Q: The target is a DNA-binding helix-turn-helix protein from Erysipelotrichales, possibly just one domain of it.

Target sequence: MESNKSTRIRPIPYDKEDKELLKEMGKKINRLRVEKNLTQNELANMAGVHKNFICIIENGVQNPSLLSLYHIIRVLDTSLYEFFGGIYGK

Starting nanobody: QVQLQESGGGLVQPGGSLRLSCAASGSTSSINVMGWYRQAPGKQRELVAAINVGGVTFYADSVKGRFTISRDNAKNTVYLQMNSLKPEDTAVYYCTAFSERRNTFYWGQGTQVTVSS

Folding the sequences together gives this model.
Amino acid sequence: MESNKSTRIRPIPYDKEDKELLKEMGKKINRLRVEKNLTQNELANMAGVHKNFICIIENGVQNPSLLSLYHIIRVLDTSLYEFFGGIYGK
Amino acid sequence: QVQLQESGGGLVQPGGSLRLSCAASGSTSSINVMGWYRQAPGKQRELVAAINVGGVTFYADSVKGRFTISRDNAKNTVYLQMNSLKPEDTAVYYCTAFSERRNTFYWGQGTQVTVSS
């Protein structure tokens, strides 16, 4: 007996494209930060987030909220358009 | 508030294995990532392995192929299977949990792993 009406919302495992997006976002954030000669701690302080948040984002494990991502990339002198334009290329 | 309870550390010979466990309790619904950091004497704390609720994993290059992280989301518990242990793996291992909503990392008290002949 199957019923949609009794189903609680549960986390769905990320698919391959989701995981690749997180890895590519993390790589780009790392590259931009290093290019500006900022430590992870310095970037975190400027963006108003925890240092270890930058660490787990750069290593592709954290799925950041849109606003957290926006605050980080503003410190890196880029826009959402510029930031994502290089990740998927299409 | 989140509490992290670690277990499984100890003394082992090179080439041996240990399995670390960490259970999160308290206000755990907002936890996004759990993982393990380690700190050897005189060194900075480093991320060893992490896993998010979606099953994405990370491993430091120094442990790839030897360590495996897994997570039971229903129990908010993370495991670190450590195989082929080397003296350079000697450190205090800290379980961590992160909540973006709270902008907070929670840390266990740490468990000592010592690899020596």
């Amino acid at each position: 007996m199957e019923s949609n009406k009794s189903t609680r919302i549960r986390p769905i495992p990320y698919d391959k494209e989701d995981k690749e997006l997180l890895k590519e976002m993390g790589k780009k954030i790392n590259r931009l930060r290093v290019e500006k000669n900022l430590t992870q701690n310095e970037l975190a302080n400027m963006a108003g987030v925890h240092k270890n948040f930058i660490c787990i984002i750069e290593n592709g494990v954290q799925n950041p909220s849109l606003l957290s991502l926006y605050h980080i990339i503003r410190v890196l002198d880029t826009s959402l358009y510029e930031f994502f334009g290089g990740i998927y290329g299409k | 508030q989140v509490q992290l309870q670690e277990s499984g550390g100890g003394l082992v010979q090179p080439g041996g294995s240990l399995r670390l466990s960490c259970a999160a309790s308290g206000s755990t619904s907002s936890i996004n990532v759990m993982g393990w950091y380690r700190q050897a004497p005189g060194k900075q704390r480093e991320l060893v392995a992490a896993i998010n609720v979606g099953g994405v994993t990370f491993y430091a290059d120094s442990v790839k192929g030897r360590f495996t992280i897994s997570r039971d989301n229903a129990k908010n518990t993370v495991y670190l299977q450590m195989n082929s242990l080397k003296p350079e793996d000697t450190a205090v291992y800290y379980c961590t949990a992160f909540s973006e909503r709270r902008n907070t990392f929670y840390w266990g008290q740490g468990t000592q792993v010592t690899v020596s002949s």

Where is the site?

A: It centers on the target's helical Phe53 and Ile56, flanked by loops carrying His50, Val61 to Ser65, and Tyr14. Each chain is numbered sequentially, without an antibody numbering scheme, and mutations are always in the binder. All structures and outcomes here come from computation rather than experiment.

Q: The first mutant combines A50Y and T57E in CDR2 with F105M in CDR3. Ala50 touches target Val61, Thr57's backbone hydrogen-bonds to target Lys23, and Phe105 contacts target His50, Asn52 and Ile56. What happens?

A: The modelled interface improves, making this the best design so far. Tyr50 reaches target Ile56 as well as Val61, plausibly covering more hydrophobic surface. Glu57 has no lasting contact and Met105 keeps only target Asn52, which framework Tyr37 now hydrogen-bonds. No single mutation can be credited.

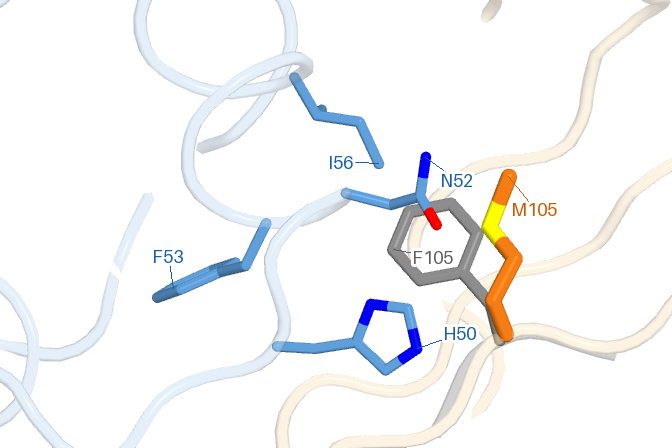
F105M beside target His50, Asn52 and Ile56, with the old side chain gray, the new orange and target residues blue. In every panel, a dashed line is a polar contact in that particular model; only those that persist from model to model count as bonds in the text.

Q: What about V33Y, G54Y and F98L? Val33 in CDR1 touches target Ile56 and Val61, Gly54 shares a backbone hydrogen bond with target Tyr14, and Phe98 in CDR3 contacts target His50, Phe53 and Ile56.

A: This is a far poorer predicted binder, with no reliable placement. The tyrosines may crowd spaces that suit small residues.

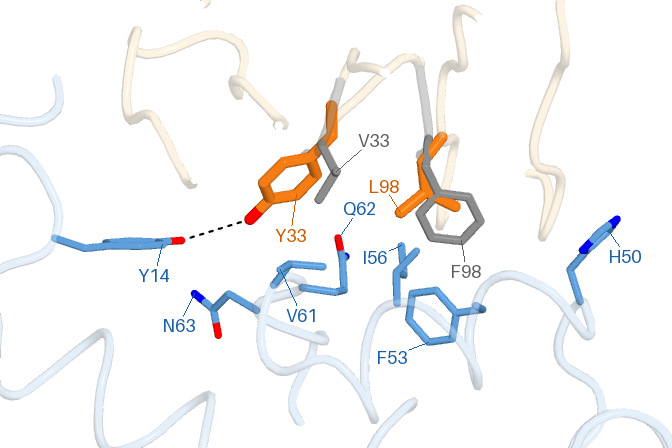
F98L and V33Y near target Phe53, Ile56 and Val61.

Q: And G54S with V56A? Gly54 has that backbone bond, while Val56 rests against target Tyr14 and Lys19.

A: Predicted affinity is higher, and both are carried forward. Ser54 keeps the bond, adds one to target Ile12's backbone, and nestles against Pro13 and Tyr14 there. Ala56 touches target Tyr14 and Val61, while binder Asn32 and Val33 reach target Gln62. Small side chains seem to let the loops fit closely.

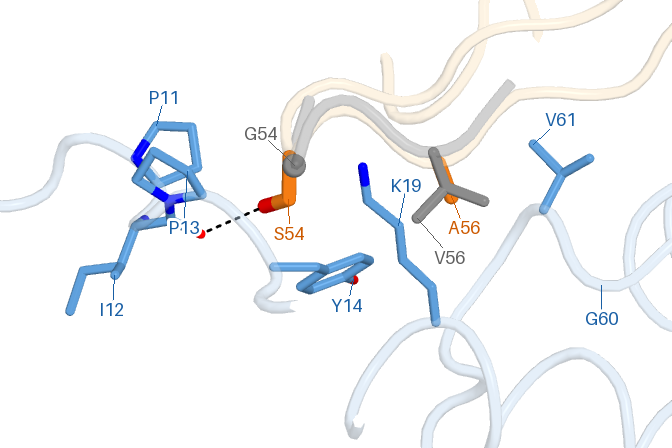
V56A and G54S beside target Ile12, Pro13 and Tyr14.

Q: Next are V53S, S54G and M105L. Val53 touches target Pro11, Ser54 holds target Ile12 to Tyr14, and Met105 now meets target His50 and Asn52.

A: The mutant comes out behind in the prediction. Ser53 and Leu105 keep the same partners, but Gly54 retains only its backbone bond, so losing serine's side chain is a likely cost.

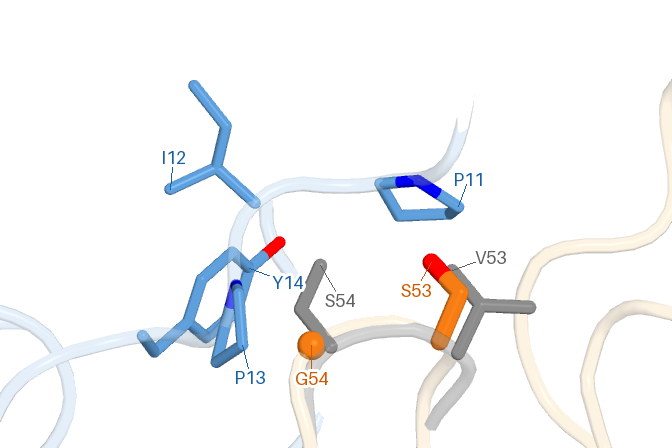
S54G and V53S along target Pro11 to Tyr14.

Q: How do E57D and F98L fare? Glu57 only grazes target Lys23 and Val61; Phe98 lies against target His50, Phe53 and Ile56.

A: The modelled interface deteriorates. Asp57's backbone bonds to target Lys23, but Leu98 loses target His50. Leucine probably covers this aromatic patch less well than a flat ring.

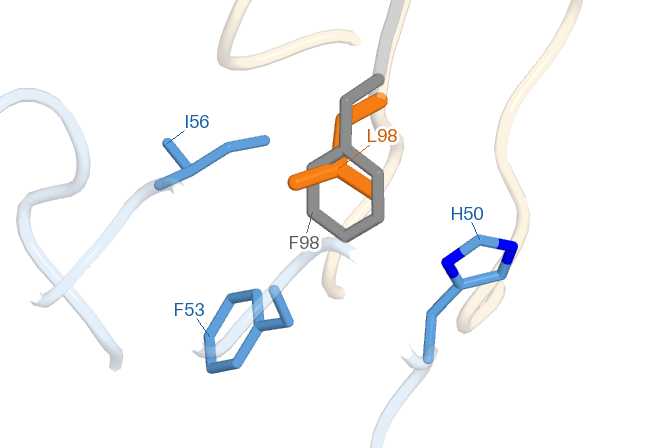
F98L facing target His50, Phe53 and Ile56.

Q: What of I51F and F98I? Ile51 just brushes target Val61, and Phe98 has the same partners.

A: Predicted affinity is much lower. Phe51 remains marginal, and Ile98 keeps only target Ile56. Despite new hydrogen bonds elsewhere, losing the aromatic packing probably hurts, though Phe51 may contribute.

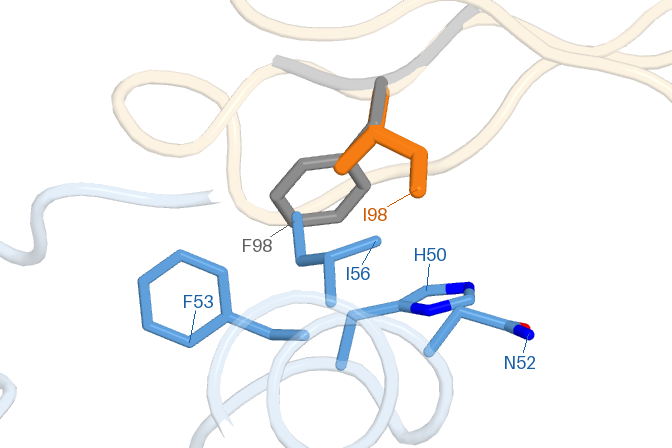
F98I near target His50, Phe53 and Ile56.

Q: Then Y50K and S54M, where Tyr50 covers target Ile56 and Val61 and Ser54 bonds to the target's Ile12 and Tyr14?

A: The pair is computed to be highly unfavorable, and its position on the target is uncertain. Lysine would bring charge to a hydrophobic surface, and methionine lacks serine's hydroxyl.

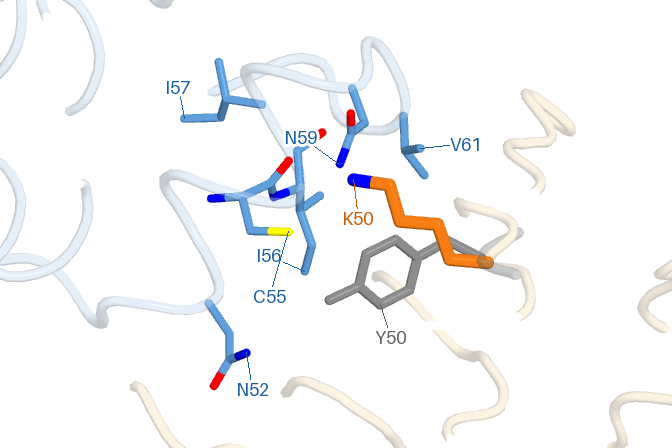
Y50K, overlaid on the earlier design's pose, near target Ile56 and Val61.

Q: How about S29F and I51L? Ser29 in CDR1 has no persistent target contact, and Ile51 hardly reaches target Val61.

A: This is a better predicted binder and becomes the best design so far. Neither new residue gains a contact, although Tyr50 now also touches target Cys55. Any effect may be indirect; the contacts offer little explanation.

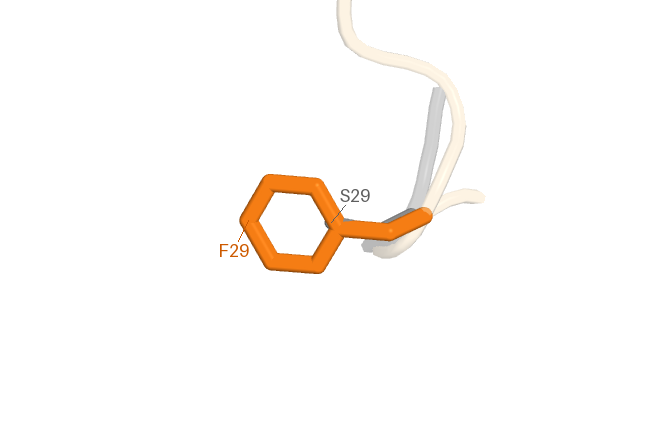
S29F, with no target residue close enough to be drawn.

Q: Next come Y50R and F58Y. Tyr50 spans target Cys55, Ile56 and Val61, and Phe58 touches target Asn59.

A: The mutant falls far behind in the prediction, without a dependable pose. Arginine's charge may suit that hydrophobic patch badly, though Tyr58's part is unknown.

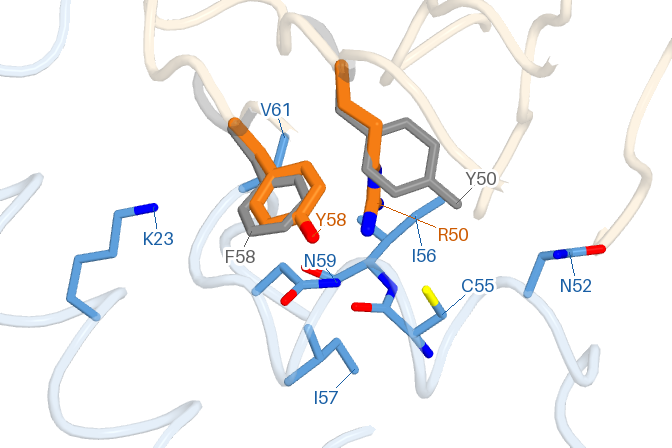
Y50R and F58Y, overlaid on the earlier design's pose, near target Ile56, Asn59 and Val61.

Q: What about S54G, A56V and E100Q? Ser54 and Ala56 both meet target Tyr14. Glu100 in CDR3 lies against target Phe53, Pro64 and Ser65, hydrogen-bonding to the target's Gln62, Ser65 and Ser68.

A: The modelled interface deteriorates sharply. Val56 adds target Lys19, but Gly54 keeps only its backbone bond, and Gln100 loses the bonds to target Ser68 and Ser65's backbone. A carboxylate probably accepts this cluster of donors better than an amide.

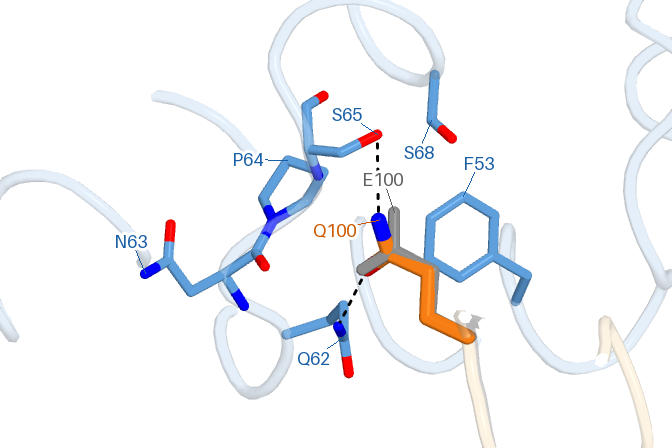
E100Q among target Gln62, Ser65 and Ser68.

Q: And V33T, A56L and N103P? Val33 touches target Ile56, Val61 and Gln62, and Ala56 target Tyr14 and Val61. Asn103 contacts target Val49 and His50, bonding to the latter's backbone.

A: Predicted affinity is far lower, and no trustworthy arrangement emerges. Threonine adds polarity, leucine adds bulk and proline cannot donate a hydrogen bond; any could be responsible.

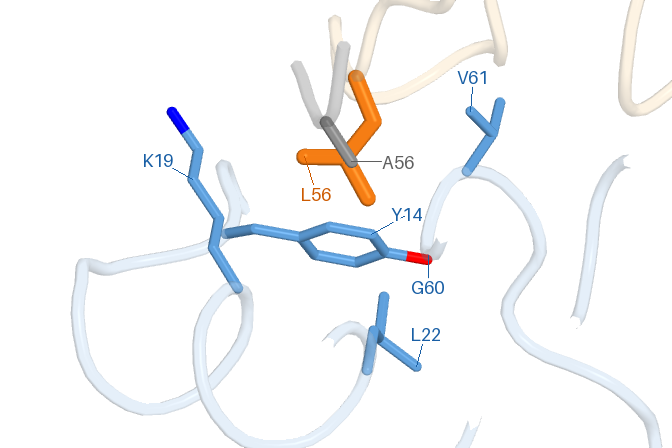
A56L near target Tyr14, Lys19 and Val61.

Q: What do S54G and F98Y do? Ser54 grips target Ile12 to Tyr14, and Phe98 meets target His50, Phe53 and Ile56.

A: They give a much poorer predicted binder. Tyr98 keeps those partners, while Gly54 again loses serine's contacts, and several binder contacts with target Gln62 disappear. The added hydroxyl may disturb the fit, but its effect isn't isolated.

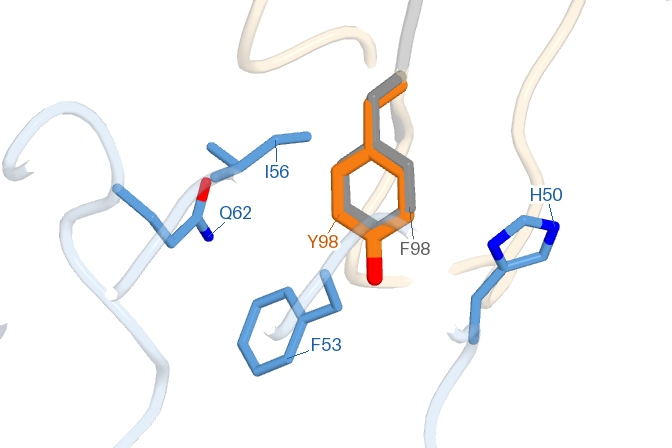
F98Y beside target His50, Phe53, Ile56 and Gln62.

Q: Then Y50W and F58D, replacing the rings on target Cys55, Ile56 and Val61 and on target Asn59, respectively?

A: This is computed to be strongly unfavorable. Asp58 keeps target Asn59 and forms a salt bridge with target Lys23, but Trp50 misses target Cys55, and binder Asn52 loses its bond to target Gln62. The larger ring may shift its neighbors.

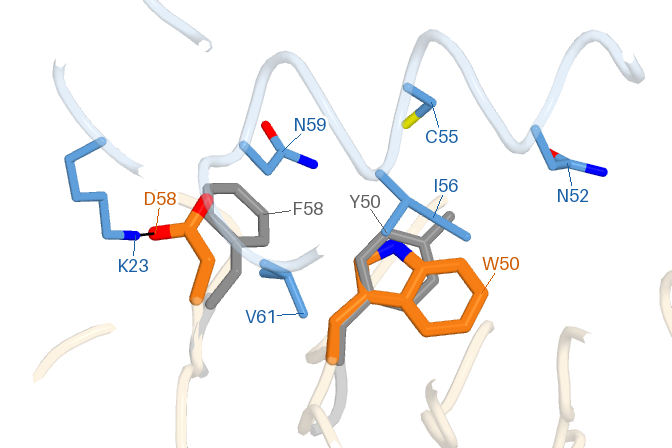
Y50W and F58D near target Lys23, Cys55, Ile56 and Asn59.

Q: How about L51F, F98A and E100I? Leu51 skims target Val61, Phe98 covers target His50, Phe53 and Ile56, and Glu100 bonds to target Gln62, Ser65 and Ser68.

A: Predicted affinity is much lower, with no convincing docked position. Removing both the ring and the carboxylate probably strips CDR3 of its main anchors.

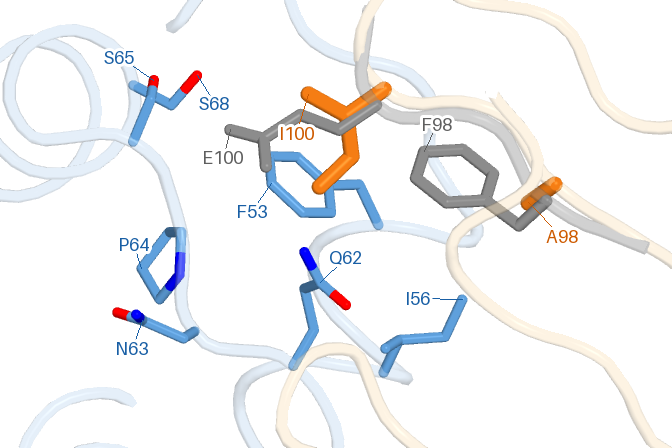
E100I and F98A, overlaid on the earlier design's pose, near target Phe53, Gln62 and Ser65.

Q: What about Y50A with E100Q? Tyr50 sits on target Cys55, Ile56 and Val61, and Glu100 has those same hydrogen bonds.

A: The modelled interface deteriorates greatly. Ala50 reaches only target Val61, and Gln100 touches target Phe53 but bonds only to target Gln62. Hydrophobic cover and polar anchoring both seem to suffer.

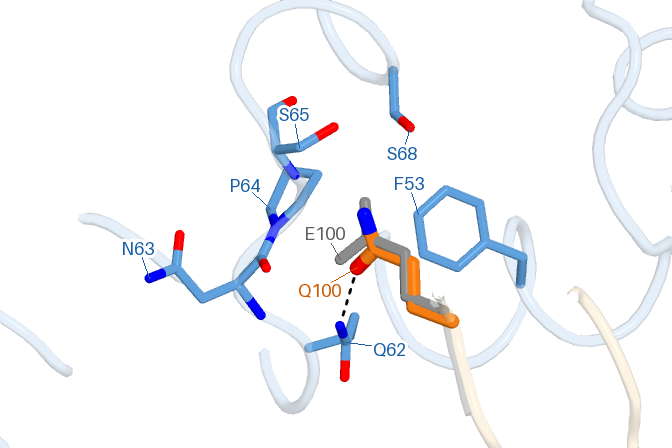
E100Q near target Phe53, Gln62, Ser65 and Ser68.

Q: And F98L with N103L? Both original residues touch target His50, Phe98 by packing and Asn103 also through a hydrogen bond.

A: The prediction puts this far behind and cannot settle on a pose. Leucine offers neither a ring nor an amide, so the hold around target His50 may fail.

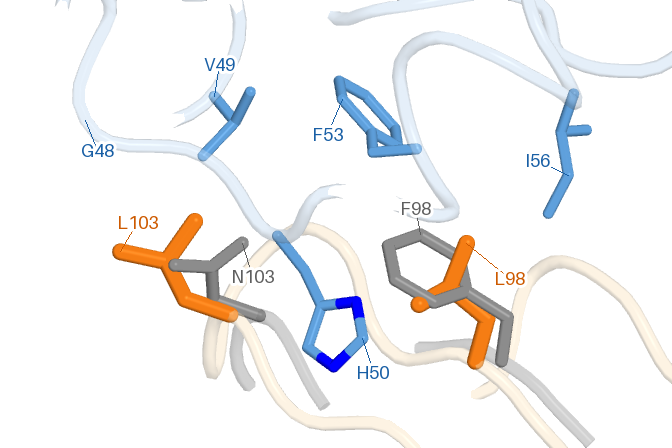
F98L and N103L near target Val49, His50 and Phe53.

Q: Next are Y50R and G55I. Tyr50 covers target Cys55, Ile56 and Val61; Gly55 scarcely meets target Lys19.

A: It is a far poorer predicted binder, again without a credible placement. Charge at position 50 remains a suspect, and isoleucine may strain a turn that needs glycine's flexibility.

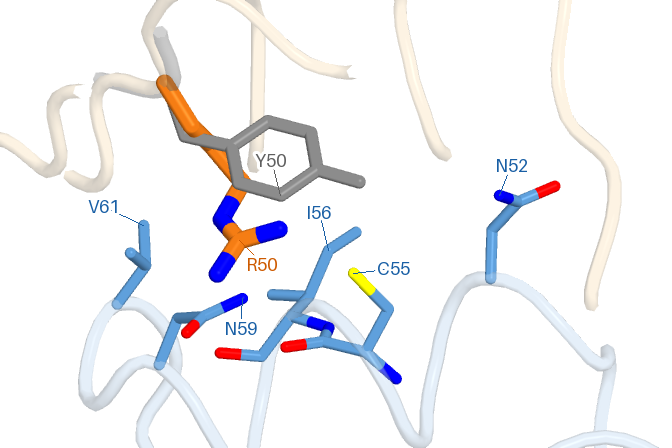
Y50R, overlaid on the earlier design's pose, near target Cys55, Ile56 and Val61.

Q: What of Y50D and A56I? Tyr50 has that same patch, and Ala56 touches target Tyr14 and Val61.

A: Together they are computed to be very unfavorable. Asp50 keeps only target Val61, while binder Ile56 trades that residue for target Lys19. A short, charged side chain probably covers the patch poorly, and isoleucine may crowd the loop.

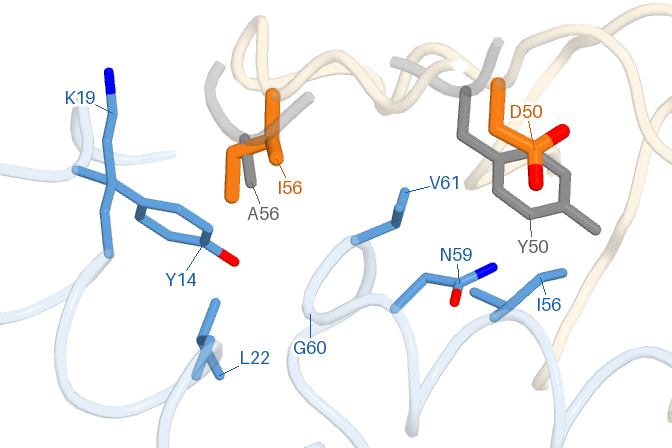
A56I and Y50D near target Tyr14, Lys19, Ile56 and Val61.

Q: How do Y50F and L51F fare, with Tyr50 on target Cys55, Ile56 and Val61, and Leu51 only just reaching Val61?

A: Predicted affinity is far lower. Phe50 loses target Cys55, Phe51 gains nothing, and binder Asn32, Val33 and Asn52 lose contacts with target Gln62. Tyrosine's hydroxyl may matter, or Phe51 may distort CDR2; it also appears in two other unfavorable mutants.

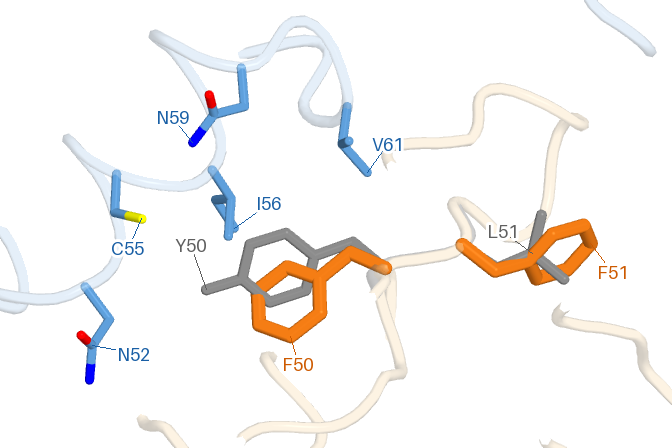
Y50F and L51F near target Cys55, Ile56 and Val61.

Q: Which design is best overall?

A: The one carrying S29F, A50Y, I51L, G54S, V56A, T57E and F105M. It comes out far ahead of the start in the prediction, although its modelled interface is only moderately confident.

Final sequence: QVQLQESGGGLVQPGGSLRLSCAASGSTFSINVMGWYRQAPGKQRELVAYLNVSGAEFYADSVKGRFTISRDNAKNTVYLQMNSLKPEDTAVYYCTAFSERRNTMYWGQGTQVTVSS

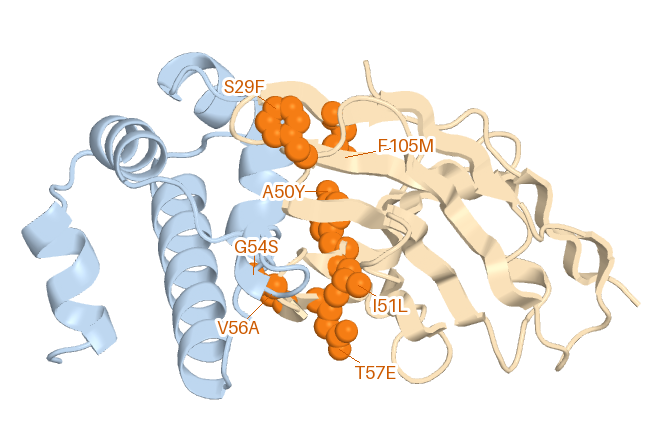
The final complex, with the target pale blue, the binder pale orange and side chains that differ from the start as orange spheres.

Q: So what does this target want from a binder?

A: The predictions favor hydrophobic cover with hydrogen bonds around it. Binder Tyr50 and Val33 cover target Ile56 and Val61, and Phe98 lays a ring against target His50, Phe53 and Ile56. Glu100 supplies a carboxylate for target Gln62, Ser65 and Ser68, while binder Asn52 and Asn103 bond to the target's backbone. Beside target Tyr14, small residues are preferred: serine at 54 and alanine at 56.

The predictions disfavor charge or other substitutes for Tyr50, replacing Phe98 or Glu100, phenylalanine at 51, glycine in place of Ser54, and bulk at 54 to 56. Since every mutant combines mutations, each of these preferences is an inference.